# Reading the interface between a minibinder and PemK

The surface that this binder covered on the growth inhibitor PemK, from Candidatus Diapherotrites, is made of strands and adjoining loops, with nonpolar side chains lying among polar and positively charged ones. All structures and binding outcomes described here were predicted by computation, and none was measured in an assay.

Target sequence: MNSLSFEQGEIIVAPIPFSNQFSAKIRPALVISKKEYNDKTEDIIVLKITSKGKDYPFDIQLKEKDLTDGKLTQESVIQTDFPVVIEKRSISQSIGKISKEKLKEVKQKIKELYEL

Starting minibinder, 89 residues: SIEEIVRELESMPREERRRRIREILRDLFGEEKFRRLRRRAARLGPPDNDAPNFLSGDPEFDAALLLAAAEDDDVEDDVIIRQLREILQ

Structure prediction before any mutation:
Amino acid sequence: MNSLSFEQGEIIVAPIPFSNQFSAKIRPALVISKKEYNDKTEDIIVLKITSKGKDYPFDIQLKEKDLTDGKLTQESVIQTDFPVVIEKRSISQSIGKISKEKLKEVKQKIKELYEL
Amino acid sequence: SIEEIVRELESMPREERRRRIREILRDLFGEEKFRRLRRRAARLGPPDNDAPNFLSGDPEFDAALLLAAAEDDDVEDDVIIRQLREILQ
Repeated sequence: MNSLSFEQGEIIVAPIPFSNQFSAKIRPALVISKKEYNDKTEDIIVLKITSKGKDYPFDIQLKEKDLTDGKLTQESVIQTDFPVVIEKRSISQSIGKISKEKLKEVKQKIKELYEL
Repeated sequence: SIEEIVRELESMPREERRRRIREILRDLFGEEKFRRLRRRAARLGPPDNDAPNFLSGDPEFDAALLLAAAEDDDVEDDVIIRQLREILQ
């Protein structure tokens, strides 16, 4: 049985219908909802991570040095303007966690997006 | 060598590449673990082409994802080859 306890800043792998909406495919995503919320609900909120990012103002670069666990072997971006709700039980694996510094950067960009 | 394996795979048709990847994984993990990998791959489903490649810290999960990618008709060759290279390192 997979763990159902997820922390903000974890990178998880799940079937997520980001790309074609016809079917869900396996991809990493960043858990952005806080742990207290994640523990009390069946769903969590994640941000899209893509290898094909562009220079959009709300994209945040994700490099190997930004992970405290796991390894992204390809340059990628976190799309802070692309939240998705997914079921916890659909998560195949937790593959790592971003650094506190990178998480702070993500949260600051979200604040900018929502004018908080 | 890893470079030789990659060149071999890049030069063959997809059907033969699929068979060769199964052979490589069977050789790496042994018959019993390979059978487990195949079952796990079927449950996982294929990766998305615009998702970044990664290593999870679990070699059997990483291999299962590679197998799922190789078995799927829509996963791009460079996604498959990049993952194989990481696993073989």

A long binder loop crossed this surface. Its P46 and D48 formed backbone hydrogen bonds with target I26, its N53 and L55 did likewise with target T73 and K71, and its F54 lay against target V13, P28, L72 and I95. Binder helices 3, 4 and 5 added further contacts. At each step, swaps chosen by a script were applied to the best design so far.

## The long loop and its surroundings

Step 1. After S56V, the binder was predicted to bind more loosely. This loop serine had rested against target I95, and valine reached target Q93 as well, while binder L65 left target I26. The added nonpolar bulk was not kept.

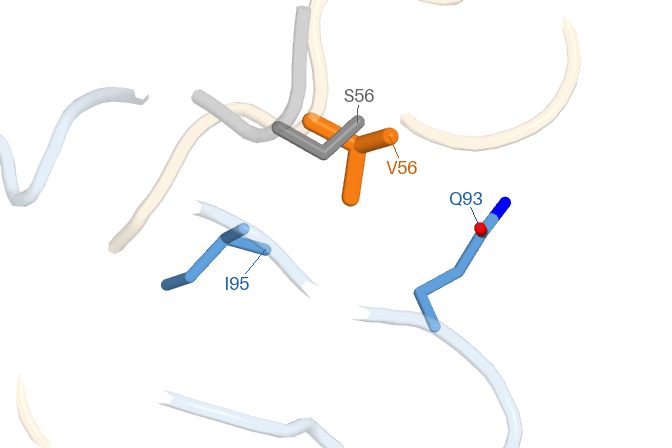
S56V beside target Q93 and I95, with the old side chain gray, the new one orange and target residues blue. Throughout, dashed lines are the polar contacts of just the one model drawn; only those that persist from model to model count as bonds in the text.

Step 2. The predicted effect of L44A/L55V was reduced target engagement. Binder position 44, in helix 3, only grazed the target either way. In the loop, valine kept the backbone bond to target K71 but lost leucine's packing against K71 and T73, and binder D50 lost salt bridges to target R27 and K48. Neither swap could be blamed alone, and both were dropped.

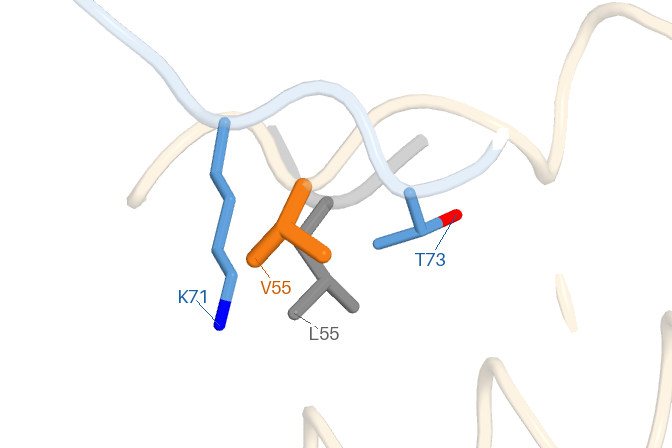
L55V beside target K71 and T73.

Step 3. With E76D, the complex was expected to form about as readily, and the starting design stayed. The loop glutamate had only brushed target K52, so the shorter aspartate probably had little to lose.

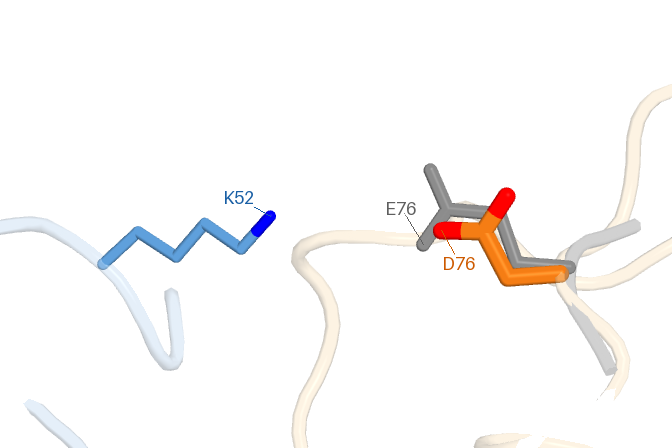
E76D beside target K52.

Step 4. V79A, compared with the best design so far, produced tighter predicted binding and was carried forward. Neither side chain at this helix 5 position held a steady target contact. Binder L44 and P47 settled against target I26 while other contacts disappeared, which suggests an indirect effect without explaining it.

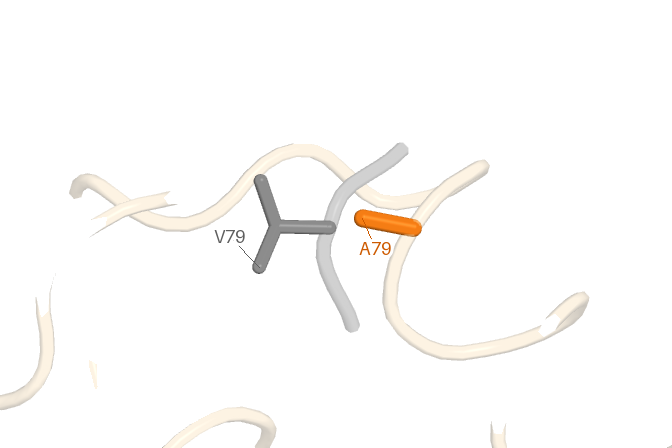
V79A, with no target residue near enough to draw.

## The flanking helices and the nonpolar patch

Step 5. Through F61I/E86D, modelled affinity fell sharply, and the binder could no longer be placed reliably. Binder F61 in helix 4 had covered target V13, Q93 and I95, while E86 in helix 5 had formed a salt bridge with target K71. Shorter side chains may have failed to span these gaps, though their separate effects are unknown.

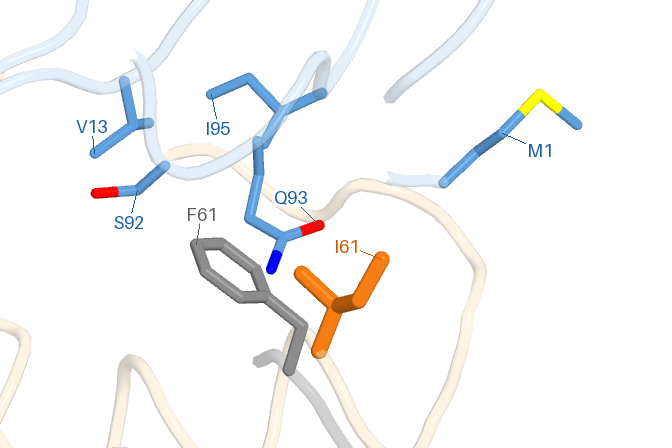
F61I among target M1, V13, S92, Q93 and I95.

Step 6. After N49Q/L55Q, both in the loop, binding was predicted to be far looser. Binder Q49 made fuller contact with target K52, while Q55 kept its backbone bond but lost the packing against target K71 and T73. Valine had lost that packing too, so glutamine's polarity or the swap at 49 may have added a cost.

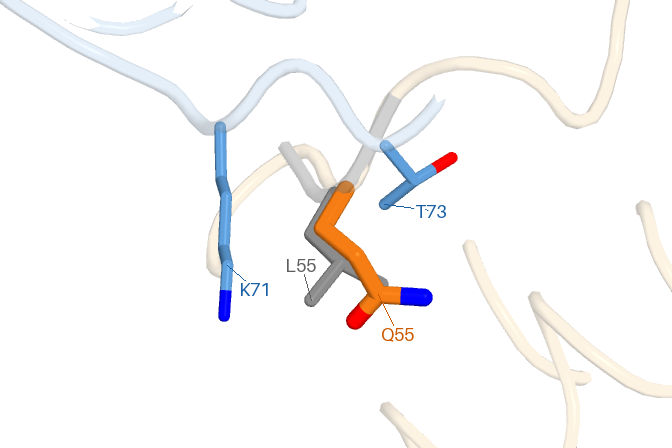
L55Q beside target K71 and T73.

Step 7. The computed effect of P46V/F54K was greatly reduced engagement, with no dependable bound arrangement. Binder P46 had bonded to the backbone of target I26, and F54 had nestled among target I11, P28, I49, L67, L72 and I95. Burying a charged lysine there would probably be costly, although losing proline's rigidity could also have mattered.

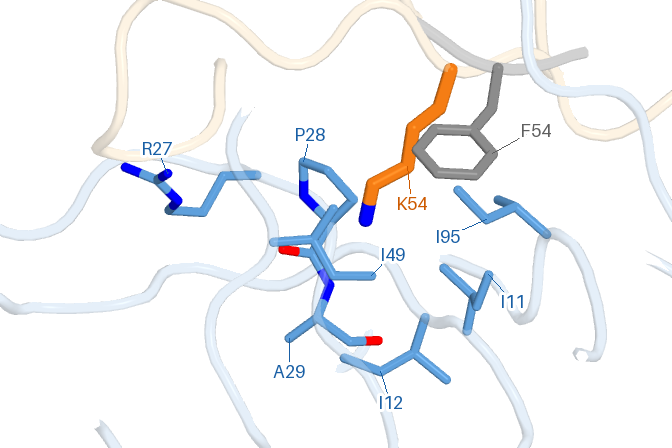
F54K laid onto the earlier design's pose, among target I11, I12, R27, P28, A29, I49 and I95.

Step 8. With F54I alone, the complex was expected to form less readily. Isoleucine still met target I11, P28, L72 and I95 but missed I49 and L67. Being nonpolar was apparently insufficient, since this pocket seemed to need the ring's reach. The V79A design remained the best so far.

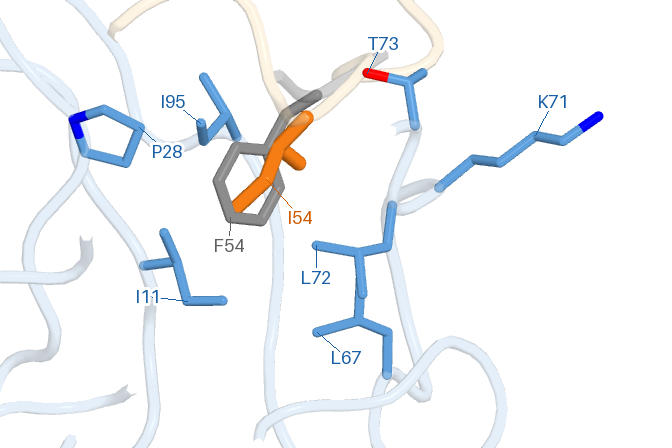
F54I among target I11, P28, L67, L72 and I95.

Step 9. L55V/D72E, set against the best design so far, gave tighter predicted binding, and both loop swaps were kept. Valine again retained only the backbone bond to target K71, and binder position 72 gave up a faint contact with target K25. Binder F54 now also reached target L62. Because L55V had appeared in a losing pair earlier, valine cannot simply take the credit.

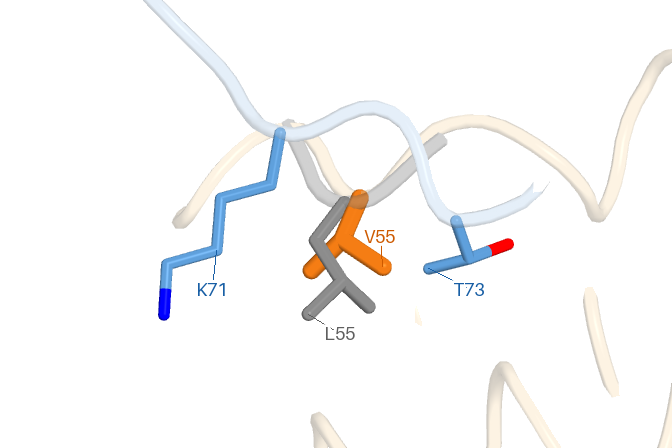
L55V next to target K71 and T73.

Step 10. Through F54I/G57P, computed affinity dropped steeply. The loop proline touched target I95, which glycine had not, but isoleucine lost target I49, L62 and L67. An underfilled pocket would fit step 8, although it does not account for the larger drop here.

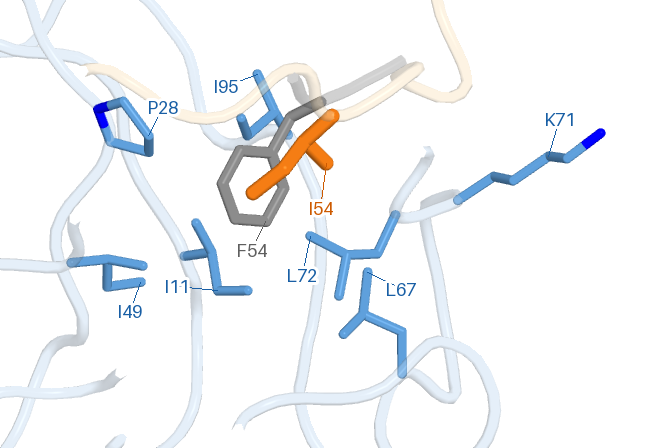
F54I among target I11, P28, I49, L67, L72 and I95.

Step 11. After G57P alone, the binder was predicted to bind about as before, and the swap was not adopted. Proline again met target I95, so an extra contact need not bring a benefit. This also pointed to F54I, or its combination with proline, as the trouble in step 10.

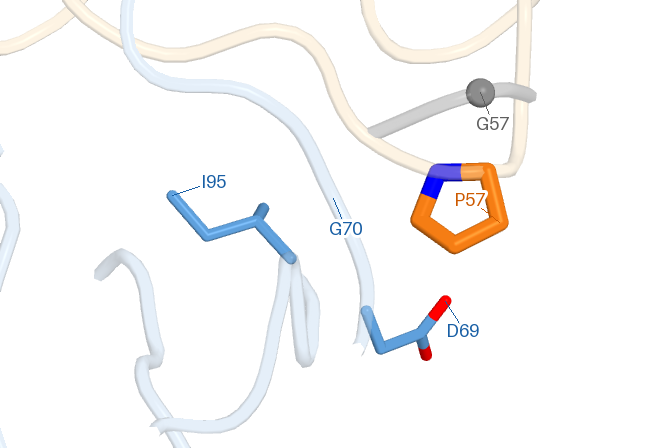
G57P beside target D69, G70 and I95.

Step 12. The predicted effect of P52L/G57P was improved engagement, and both swaps were carried forward. Binder P57 rested on target I95, while L52 only skimmed target T73, as the old proline had. Since G57P alone was neutral, P52L appears to have made the difference, at least alongside P57. Its contacts do not say why, though removing a proline may have relaxed the loop.

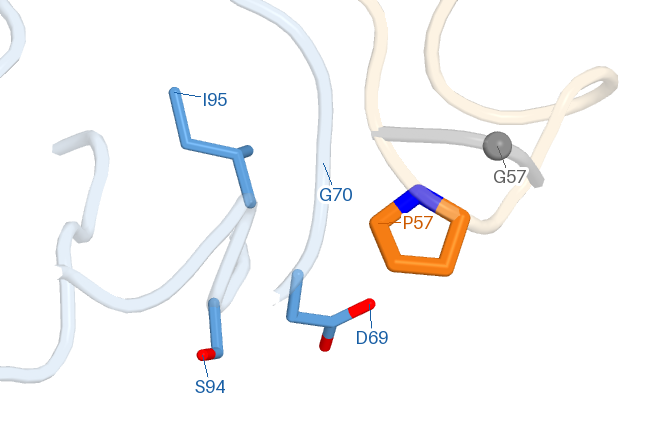
G57P beside target D69, G70, S94 and I95.

## The charged rim and the target strands

Step 13. With L52Y/E86A, the complex was predicted to form less readily. Binder Y52 gained a backbone hydrogen bond to target T73, but alanine surrendered both the salt bridge to target K71 and the contact with T73. The lost charge pair is a plausible cause, though it was not isolated.

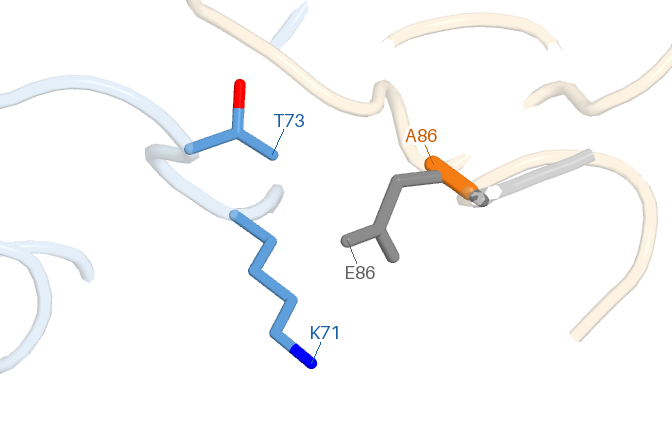
E86A beside target K71 and T73.

Step 14. P46K/E76D produced modelled binding equivalent to that of the best design so far, and was not kept. Lysine preserved the bond to target I26, which uses backbone atoms and so need not depend on proline. Aspartate lost a salt bridge to target K52 with no evident net penalty.

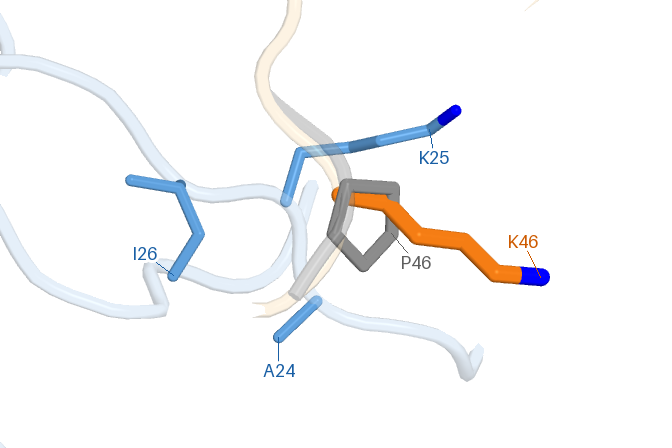
P46K beside target A24, K25 and I26.

Step 15. Through A51G/L65M, predicted affinity fell. In helix 4, methionine lay against target V13 and I26, where leucine had hardly reached I26. In the loop, however, glycine gave up alanine's close contact with target I26, and binder D48 lost its backbone bond to that residue. A more flexible loop may have outweighed the added packing.

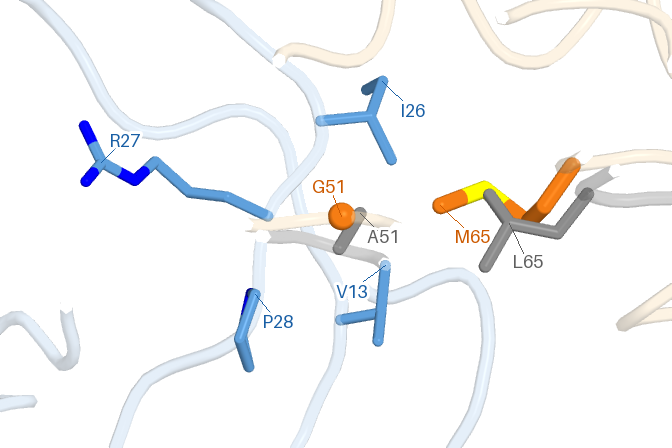
A51G/L65M near target V13, I26, R27 and P28.

Step 16. After S56L, the binder was expected to hold on more loosely. Like valine earlier, leucine added target Q93 to serine's contact with I95. Meanwhile binder P57 and F61 both lost target I95, and F61 lost target S92. Both results suggest that a larger nonpolar group here unsettles contacts elsewhere.

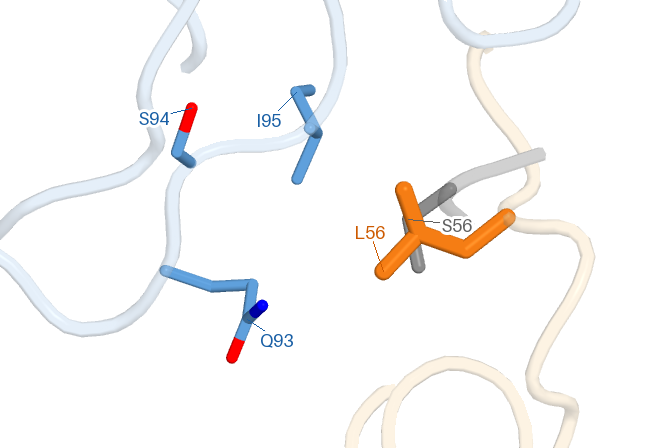
S56L beside target Q93, S94 and I95.

## The periphery and the pocket

Step 17. E72N/I80M left computed engagement comparable, and neither swap was retained. These binder positions, in a loop and helix 5, had no lasting target contact before or after. The salt bridge from binder E76 to target K52 disappeared, again without apparent cost.

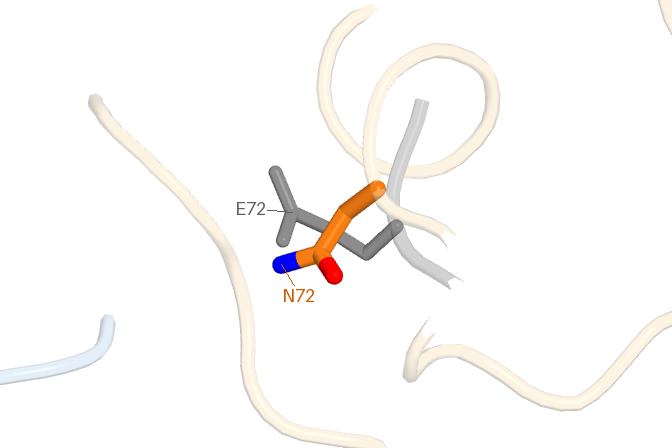
E72N, with no target residue close enough to show.

Step 18. With L44A/F54E, the complex was predicted to form far less readily, and no reliable placement emerged. Binder L44 had only grazed target I26 and S92, whereas F54 had filled the nonpolar pocket. As with lysine, a buried charge is the likelier explanation, although this swap also came with a partner.

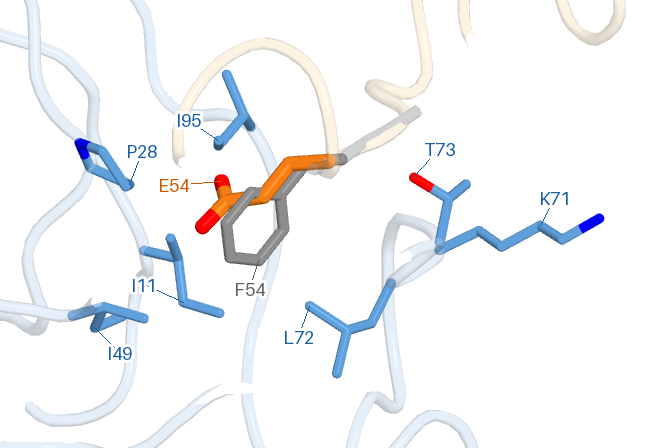
F54E laid onto the earlier design's pose, among target I11, P28, I49, L72 and I95.

## The whole interface

The best design overall came from step 12. It carried P52L/L55V/G57P/D72E/V79A and was predicted to bind far better than the start, with a confidently modelled interface.

Final sequence: SIEEIVRELESMPREERRRRIREILRDLFGEEKFRRLRRRAARLGPPDNDALNFVSPDPEFDAALLLAAAEEDDVEDDAIIRQLREILQ

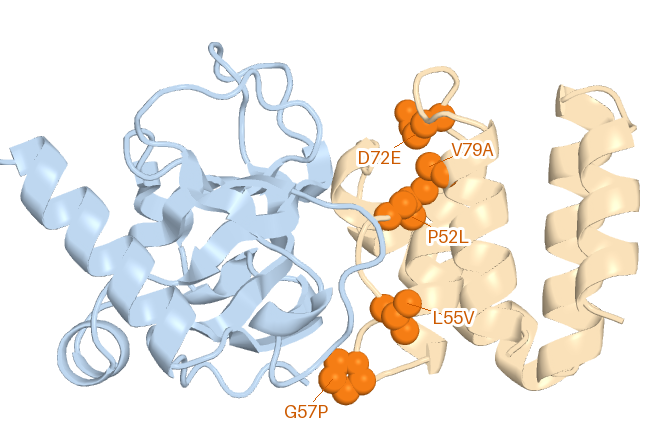
The final complex, with the target pale blue, the binder pale orange and side chains that differ from the start as orange spheres.

The predictions favor phenylalanine at binder position 54, filling the pocket lined by target I11, P28, I49, L67, L72 and I95. Around it, they favor a loop whose backbone pairs with target I26, K71 and T73, with a small serine at 56 and leucine at 52 alongside proline at 57. Paired swaps more tentatively support keeping binder A51 against target I26, aromatic F61 over target V13 and I95, and E86 within reach of target K71. The salt bridge to target K52 appeared dispensable. The predictions disfavor a smaller or charged side chain at binder position 54 and nonpolar bulk at 56, and, less certainly, glutamine at 55 or shorter side chains at 51, 61 and 86.